# Mutating a minibinder against an Elstera isochorismatase-like protein

The target is an isochorismatase-like domain-containing protein from Elstera, possibly a single domain of it: MPRAALLLIDFQNAVFEPPAAKAEDADAILGHLTRLQAAARAAGVPVVMVQHEEAGGEWERGTDTWAWPAAIAPQPGDHLISKESCDAFRDTELAAVLAKLGVTDLYVCGYATEFCLDTSIRRAASDGFRVKVIADAQTTRNRPHLSAAALRQHHLWVWENMSVKDNPIGITETAAVIGAWKG

The starting design is a 70-residue helical minibinder: SRWRAFVDAQMEQFSDEEALRELRRRARELGSPQLQAELGDDDDDDVSRFSRESLEDAFAVLYAQAGRYV

In silico complex, binder last:
Amino acid sequence: MPRAALLLIDFQNAVFEPPAAKAEDADAILGHLTRLQAAARAAGVPVVMVQHEEAGGEWERGTDTWAWPAAIAPQPGDHLISKESCDAFRDTELAAVLAKLGVTDLYVCGYATEFCLDTSIRRAASDGFRVKVIADAQTTRNRPHLSAAALRQHHLWVWENMSVKDNPIGITETAAVIGAWKG
Amino acid sequence: SRWRAFVDAQMEQFSDEEALRELRRRARELGSPQLQAELGDDDDDDVSRFSRESLEDAFAVLYAQAGRYV
């Protein structure tokens, strides 16, 4: 039997800072993430939250910017993973936690499109997970050479069209995921 | 916060004209078309088109674009 998990990566307070450069659509996406967590919990779908940490900046463990936004803070029963690399599986318990839960299908959301999300999405698909990216619940910032909008559009296209033999990556949206979990 | 300390230090160190020149230099080194378009180039030296707040925002954007990515 397929078993889903919500995999929420790196959408920590840092994505709102500095305000002049906050991640694209961050406030709307925070709302989508809140709804996704609630729907997952009500449906018995594990909520797996991956928190990035890195010394010396906005991602430093224990700082306000490293912390989760209050609206999506972990709740009892959620599965918490800490990572120090773009790849959420590298040197973490993520694979072991997913295996213990019997997870086969990953619904991926969070930050940032072209870094931690891209790395972790490709890793998960290559490792045999059925991956669905929640398009309106993932984002990035404007980067030195490309806008956040261009980066988001390009990566959704790449993921949907890239070759993963017998295990293509799917693209979905918040409303569709919630509808499927209610039904 | 670290980005605010960075911005405050830049704005204490530079006059508005100096800040604009420094921002343009760093935007070119970083290769940021966004910042380059927003700031113009050295031939466009009318600093009065930039409020102090807009210069602060530009340093904040520079900080975010020069940082480690996740």

The site on the target is mostly loops. One runs from Glu17 to Ala21 and includes Pro18 and Pro19, another is the acidic, glycine-rich stretch around Glu58, and a third runs from Arg141 to His145. The target's His52, Trp59, Tyr111, Phe115 and Cys116 surround the place where the binder's C-terminal tail lies. The rest of the binder's contacts come from helix 1, the junction of helices 2 and 3, and helix 4.

All the structures and binding effects here are inferred by computation, and none has been measured. Each variant carries one mutation and is compared with the template, meaning the best design up to that point.

## P33Y

Introduce P33Y and predicted binding improves. The binder's Pro33, in helix 3, only grazes the target's Pro144 and His145. Tyr33 rests against His145 and makes a main-chain hydrogen bond with Pro144.

Proline has no amide hydrogen to donate, so replacing it lets the backbone reach for the Pro144 carbonyl. Either that bond or the new ring contact could account for the gain, and this variant alone cannot separate them. P33Y goes into the template.

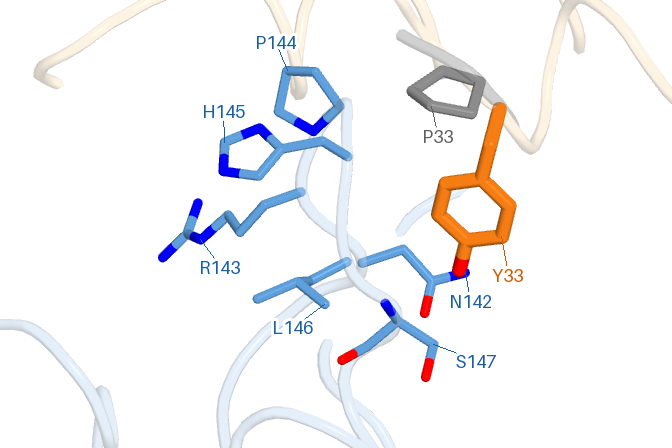
P33Y beside the target's Asn142 to Ser147, with the old side chain in gray, the new one in orange and the target's residues in blue. These views use one predicted model apiece and draw its polar contacts as dashes; the text counts only contacts that most of the models share.

## Q34H

The Q34H variant's predicted binding parallels the template's. Gln34, the next residue in binder helix 3, hydrogen-bonds to the target's Asn142. His34 simply leans on Asn142, while its backbone bonds with Pro144.

Elsewhere, the binder's Gln65 gains a hydrogen bond to the Asn142 backbone, and the binder's Trp3 loses its backbone bond to the target's Glu58. These exchanges seem to cancel, and the template keeps Gln34.

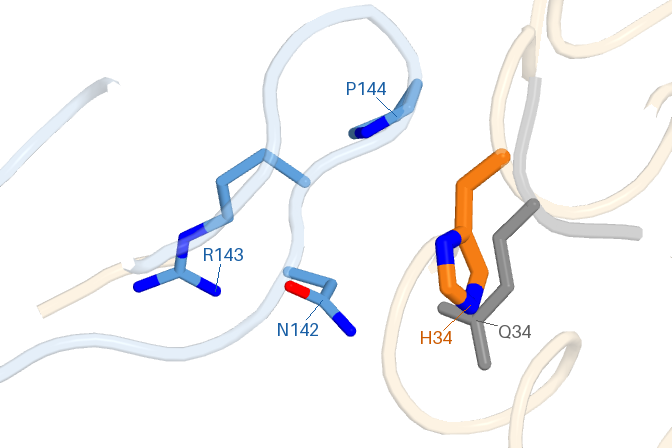
Q34H with the target's Asn142, Arg143 and Pro144.

## W3M

W3M raises the prospect of a large loss in computed affinity. Trp3, in binder helix 1, lies across the target's Pro18 and Pro19 and hydrogen-bonds to Glu17, while its backbone bonds to Glu58. Met3 retains only the contact with Pro18.

An indole offers a flat face for proline rings and an NH for a nearby carboxylate. Methionine is hydrophobic but has neither feature, which probably explains the size of the drop. Trp3 stays.

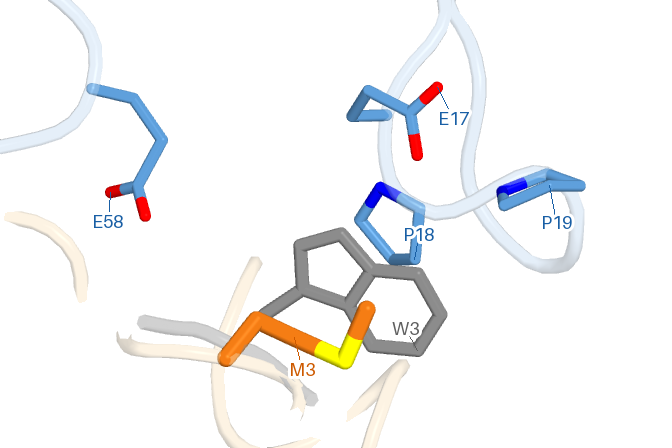
W3M with the target's Glu17, Pro18, Pro19 and Glu58.

## G31D

With G31D, predicted binding holds steady. Gly31 sits in the binder loop between helices 2 and 3, at the edge of the target's Pro144 and His145. Asp31 touches His145 and hydrogen-bonds to it, a natural pairing of carboxylate and imidazole.

However, the binder's Leu30 comes away from Pro144, so the new bond may be paid for with lost nonpolar contact. The template keeps its glycine.

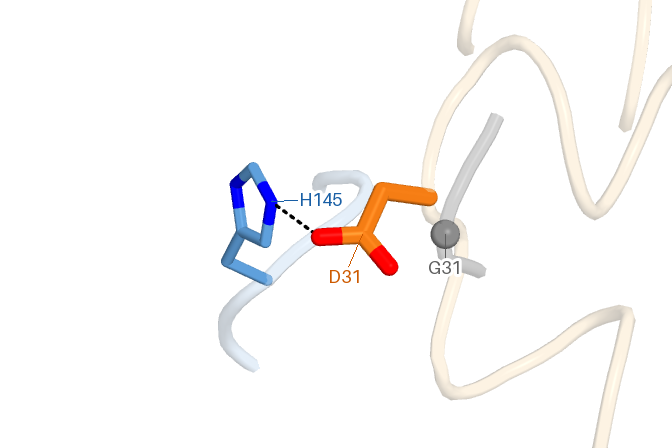
G31D next to the target's His145.

## V61M

Put simply, V61M is expected to make the binder hold the target less tightly. Val61, in binder helix 4, sits against the target's Ala20, and Met61 does the same without finding another partner. The binder's Gln34 also trades its hydrogen bond to the target's Asn142 for a plain contact.

The contacts do not fully explain the decline. A longer, more flexible side chain may just fit this spot less well than a compact one. Val61 is retained.

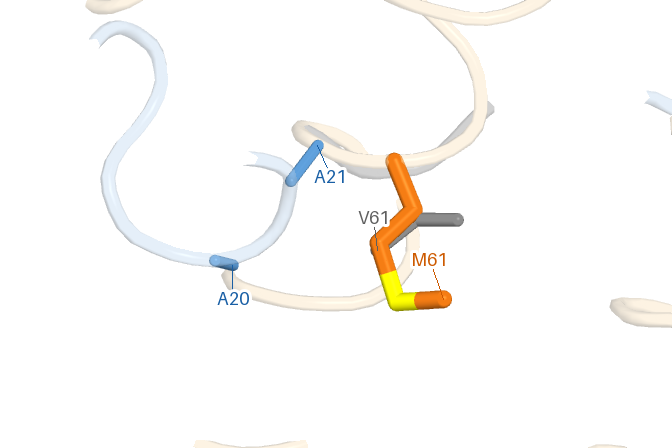
V61M facing the target's Ala20 and Ala21.

## V61G

Make the V61G mutation and the result is a steep decline in predicted binding. The variant cannot be placed on the target with confidence, so there are no new contacts to read.

Glycine removes the side chain that meets the target's Ala20, and it also tends to destabilize helices. Taken with the methionine result, this suggests that binder position 61 needs some nonpolar bulk but gains nothing from length. Valine remains.

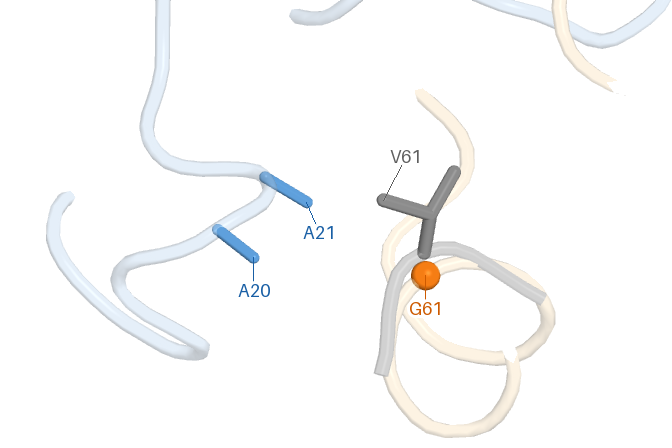
V61G laid onto the earlier design's pose, near the target's Ala20 and Ala21.

## V70E

In the models, the V70E variant binds about as well as the template. This is the binder's C-terminal residue, and in this comparison Val70 only brushes the target's Trp59, whereas Glu70 lies against both Trp59 and Tyr111.

The starting model seats Val70 more deeply, among the target's His52, Trp59, Tyr111 and Cys116, so the position of the tail appears uncertain. Glutamate's methylenes can rest on aromatic rings, but the cost of sheltering its charge may offset that. Val70 is kept.

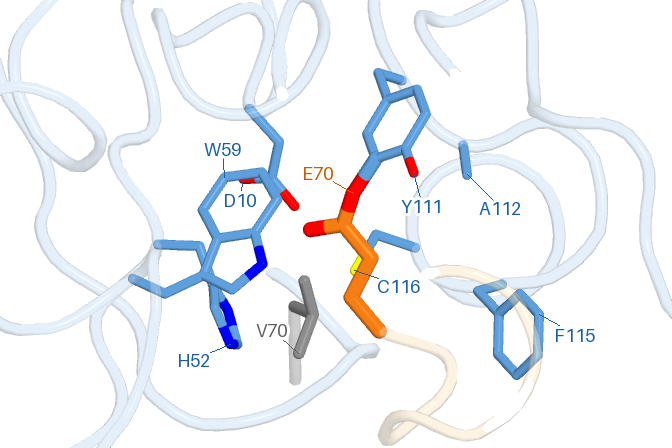
V70E with the old binder laid onto the new pose, among target residues including His52, Trp59, Tyr111 and Cys116.

## R2F

R2F looks likely to leave computed affinity where it is. Arg2, at the start of binder helix 1, lies along the target's Gly56 and Gly57 and hydrogen-bonds to the Gly56 backbone. Phe2 gives up that bond but covers both glycines and reaches Glu58.

Glycines leave the main chain exposed, and either a guanidinium group or a phenyl ring can lie flat on it. That may be why the two are interchangeable here. The template retains Arg2.

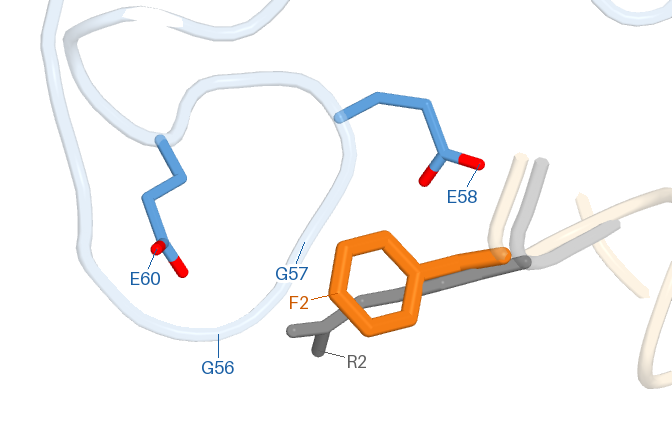
R2F along the target's Gly56, Gly57, Glu58 and Glu60.

## Y33A

With Y33A, modelled binding is essentially unchanged. The binder's Ala33 loses the contact that tyrosine makes with the target's His145 but preserves the main-chain hydrogen bond to Pro144.

This helps interpret P33Y. Since the ring is dispensable, the earlier gain probably comes from removing proline and freeing the backbone amide. Alanine offers no advantage of its own, so Tyr33 is carried forward.

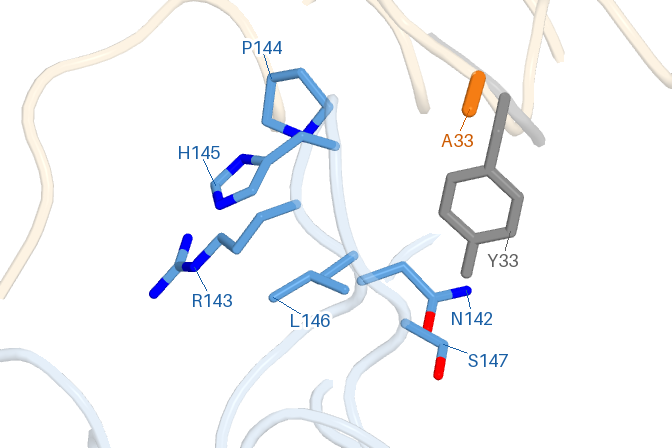
Y33A beside the target loop that includes Pro144 and His145.

## G31A

G31A is predicted to loosen the binder's grip considerably. The binder's Gly31 lies at the fringe of the target's Pro144 and His145, but Ala31 turns up in faint contact with Ala20, on a different loop. The backbone bond from the binder's Trp3 to the target's Glu58 is lost as well.

That change of neighbours suggests the binder has shifted on the target. Lack of room is an unlikely cause, because the larger aspartate is tolerated. Glycine and aspartate both adopt turn conformations that alanine disfavors, which is one possible explanation. Gly31 stays.

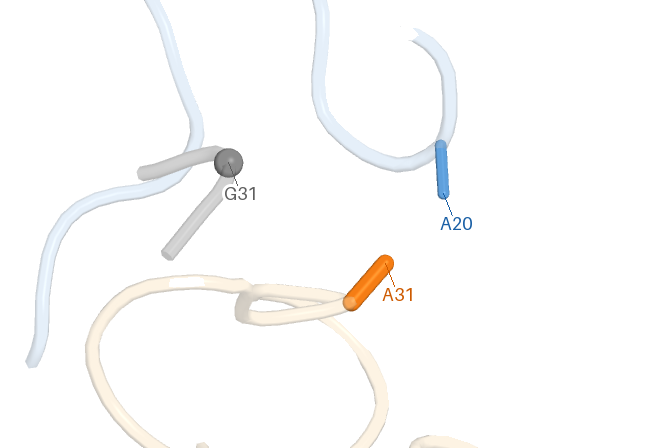
G31A near the target's Ala20, with the old binder laid onto the new pose.

## A64R

Introduce A64R and predicted binding declines. Ala64, in binder helix 4, makes a small contact with the target's Pro18. Arg64 keeps it, extends to the target's Ala21 and Arg141, and forms a salt bridge with Glu58.

It also brings its positive charge close to that of Arg141, and this repulsion may outweigh the salt bridge. Elsewhere in the binder, Trp3 loses its backbone bond to Glu58, while Gln34 and Gln65 gain contacts with the target's Asn142. The larger interface brings no benefit, and Ala64 remains.

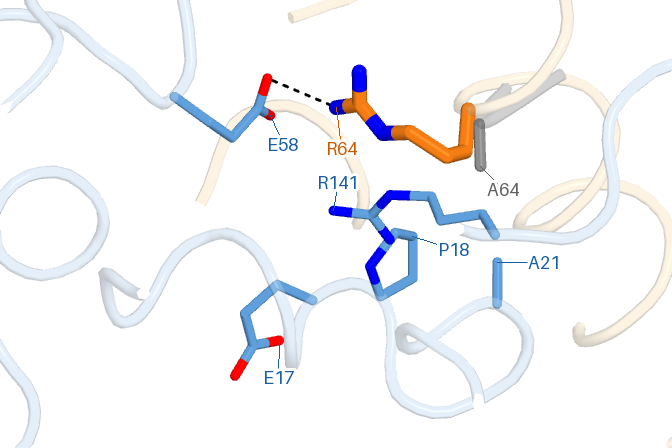
A64R among the target's Glu17, Pro18, Ala21, Glu58 and Arg141.

## D43S

The D43S variant's computed binding matches the template's. Position 43 lies in an acidic binder loop, and neither aspartate nor serine makes a lasting contact with the target. Removing one charge away from the interface appears to matter little, so Asp43 is left in place.

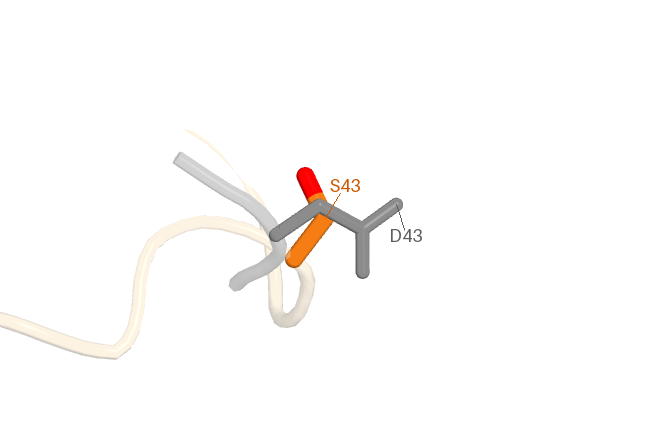
D43S, with no target residue close enough to be drawn.

## A60S

For A60S, the prediction is little or no effect on affinity. Ala60, in binder helix 4, touches the target's Pro18, and so does Ser60. The hydroxyl finds no hydrogen-bonding partner on the target and adds almost no reach, which fits the neutral result. The template keeps alanine.

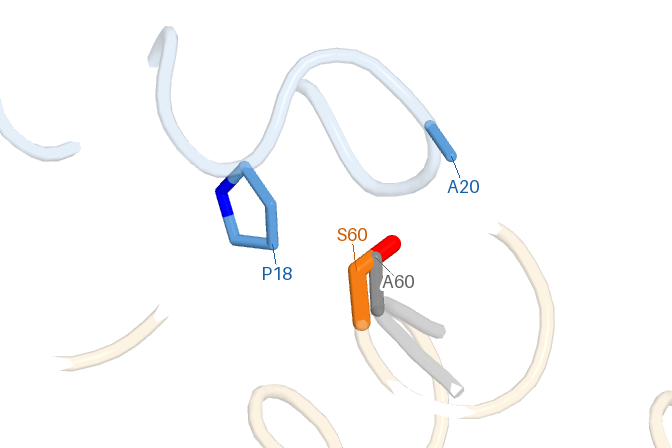
A60S facing the target's Pro18 and Ala20.

## A60M

With A60M, predicted binding improves. Where the binder's Ala60 reaches only the target's Pro18, Met60 spans Pro18 and Ala20. The neighbours adjust too: the binder's Tyr63 gains contact with Pro18 as Ala64 loses it, and Trp3 settles against the target's Glu17.

A long nonpolar side chain probably fills space over this loop that alanine and serine leave open. Methionine thus picks up an extra partner at position 60, which it does not do at 61. A60M joins P33Y in the template.

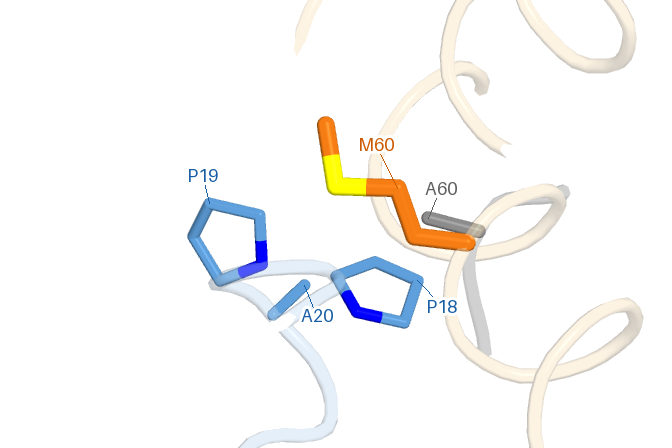
A60M over the target's Pro18, Pro19 and Ala20.

## S32T

In short, S32T is expected to make the binder hold on far less tightly. Ser32, in the loop leading into binder helix 3, touches the target's Pro144, as does Thr32. However, the binder's Leu30 loses Pro144, and Gln34 loses its hydrogen bond to the target's Asn142.

Each of those losses is tolerated in another variant, so neither alone explains the drop. Threonine's extra methyl may distort a closely fitted turn, disturbing both sides at once. Ser32 is retained.

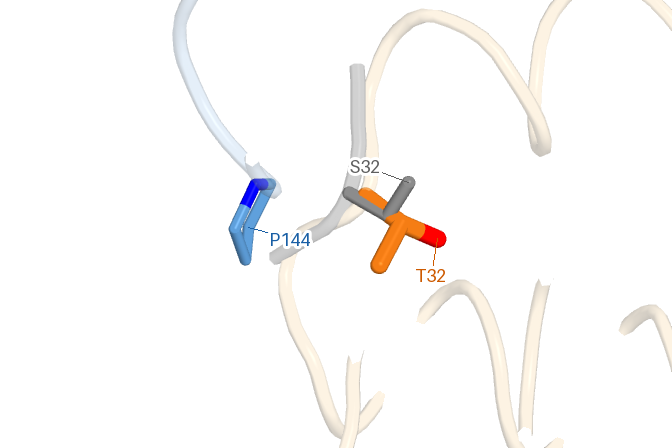
S32T against the target's Pro144.

## Y69Q

Bring in Y69Q and the models show an improvement in binding. Tyr69, in the binder's tail, lies against the target's Phe115 and Arg143. Gln69 keeps both contacts and adds a hydrogen bond to Arg143.

The slimmer amide side chain can accept a bond from arginine while still covering the same neighbours, and that is the likely source of the gain. It comes even though the binder's Tyr63 and Arg68 lose contact with the target's Pro18 and Glu54, respectively. Y69Q enters the template.

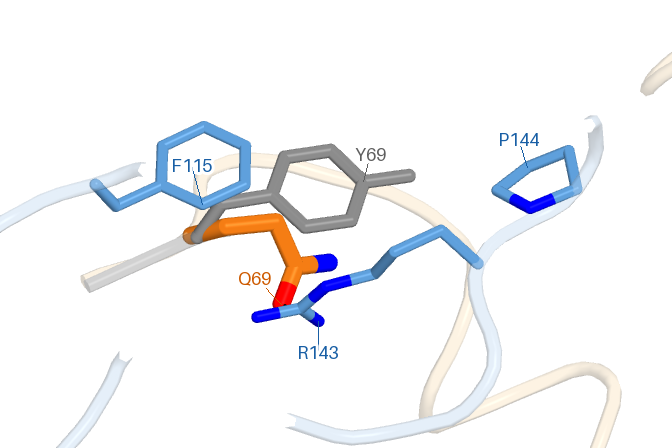
Y69Q with the target's Phe115, Arg143 and Pro144.

## The resulting design

The best design combines P33Y, A60M and Y69Q. It is predicted to bind far better than the starting design, and its interface is modelled with confidence.

Its sequence is: SRWRAFVDAQMEQFSDEEALRELRRRARELGSYQLQAELGDDDDDDVSRFSRESLEDAFMVLYAQAGRQV

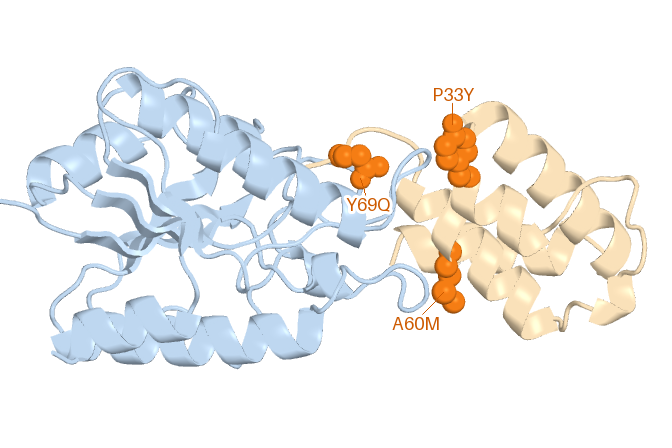
The whole final complex, with the target in pale blue, the binder in pale orange and the side chains that differ from the start as orange spheres.

## What this target wants from a binder

Over the target's Glu17 to Ala20 loop, the predictions favor well-fitted nonpolar side chains: tryptophan at binder position 3, with its ring and hydrogen-bond donor, a long methionine at 60 and a compact valine at 61. They argue against methionine at 3, methionine or glycine at 61, and arginine at 64, where it approaches the target's Arg141.

Along the target's Asn142 to His145 loop, backbone geometry seems to count most. The predictions favor glycine or aspartate over alanine at binder position 31, serine over threonine at 32, and a free backbone amide at 33, which tyrosine and alanine supply and proline cannot. At 69 they prefer glutamine, which hydrogen-bonds to the target's Arg143.

Binder positions 2, 34, 43 and 70 each tolerate the one substitution tried. New contacts alone are a poor guide on this surface, where the predictions favor additions that leave the fit around the target's Pro18 and Pro144 largely intact.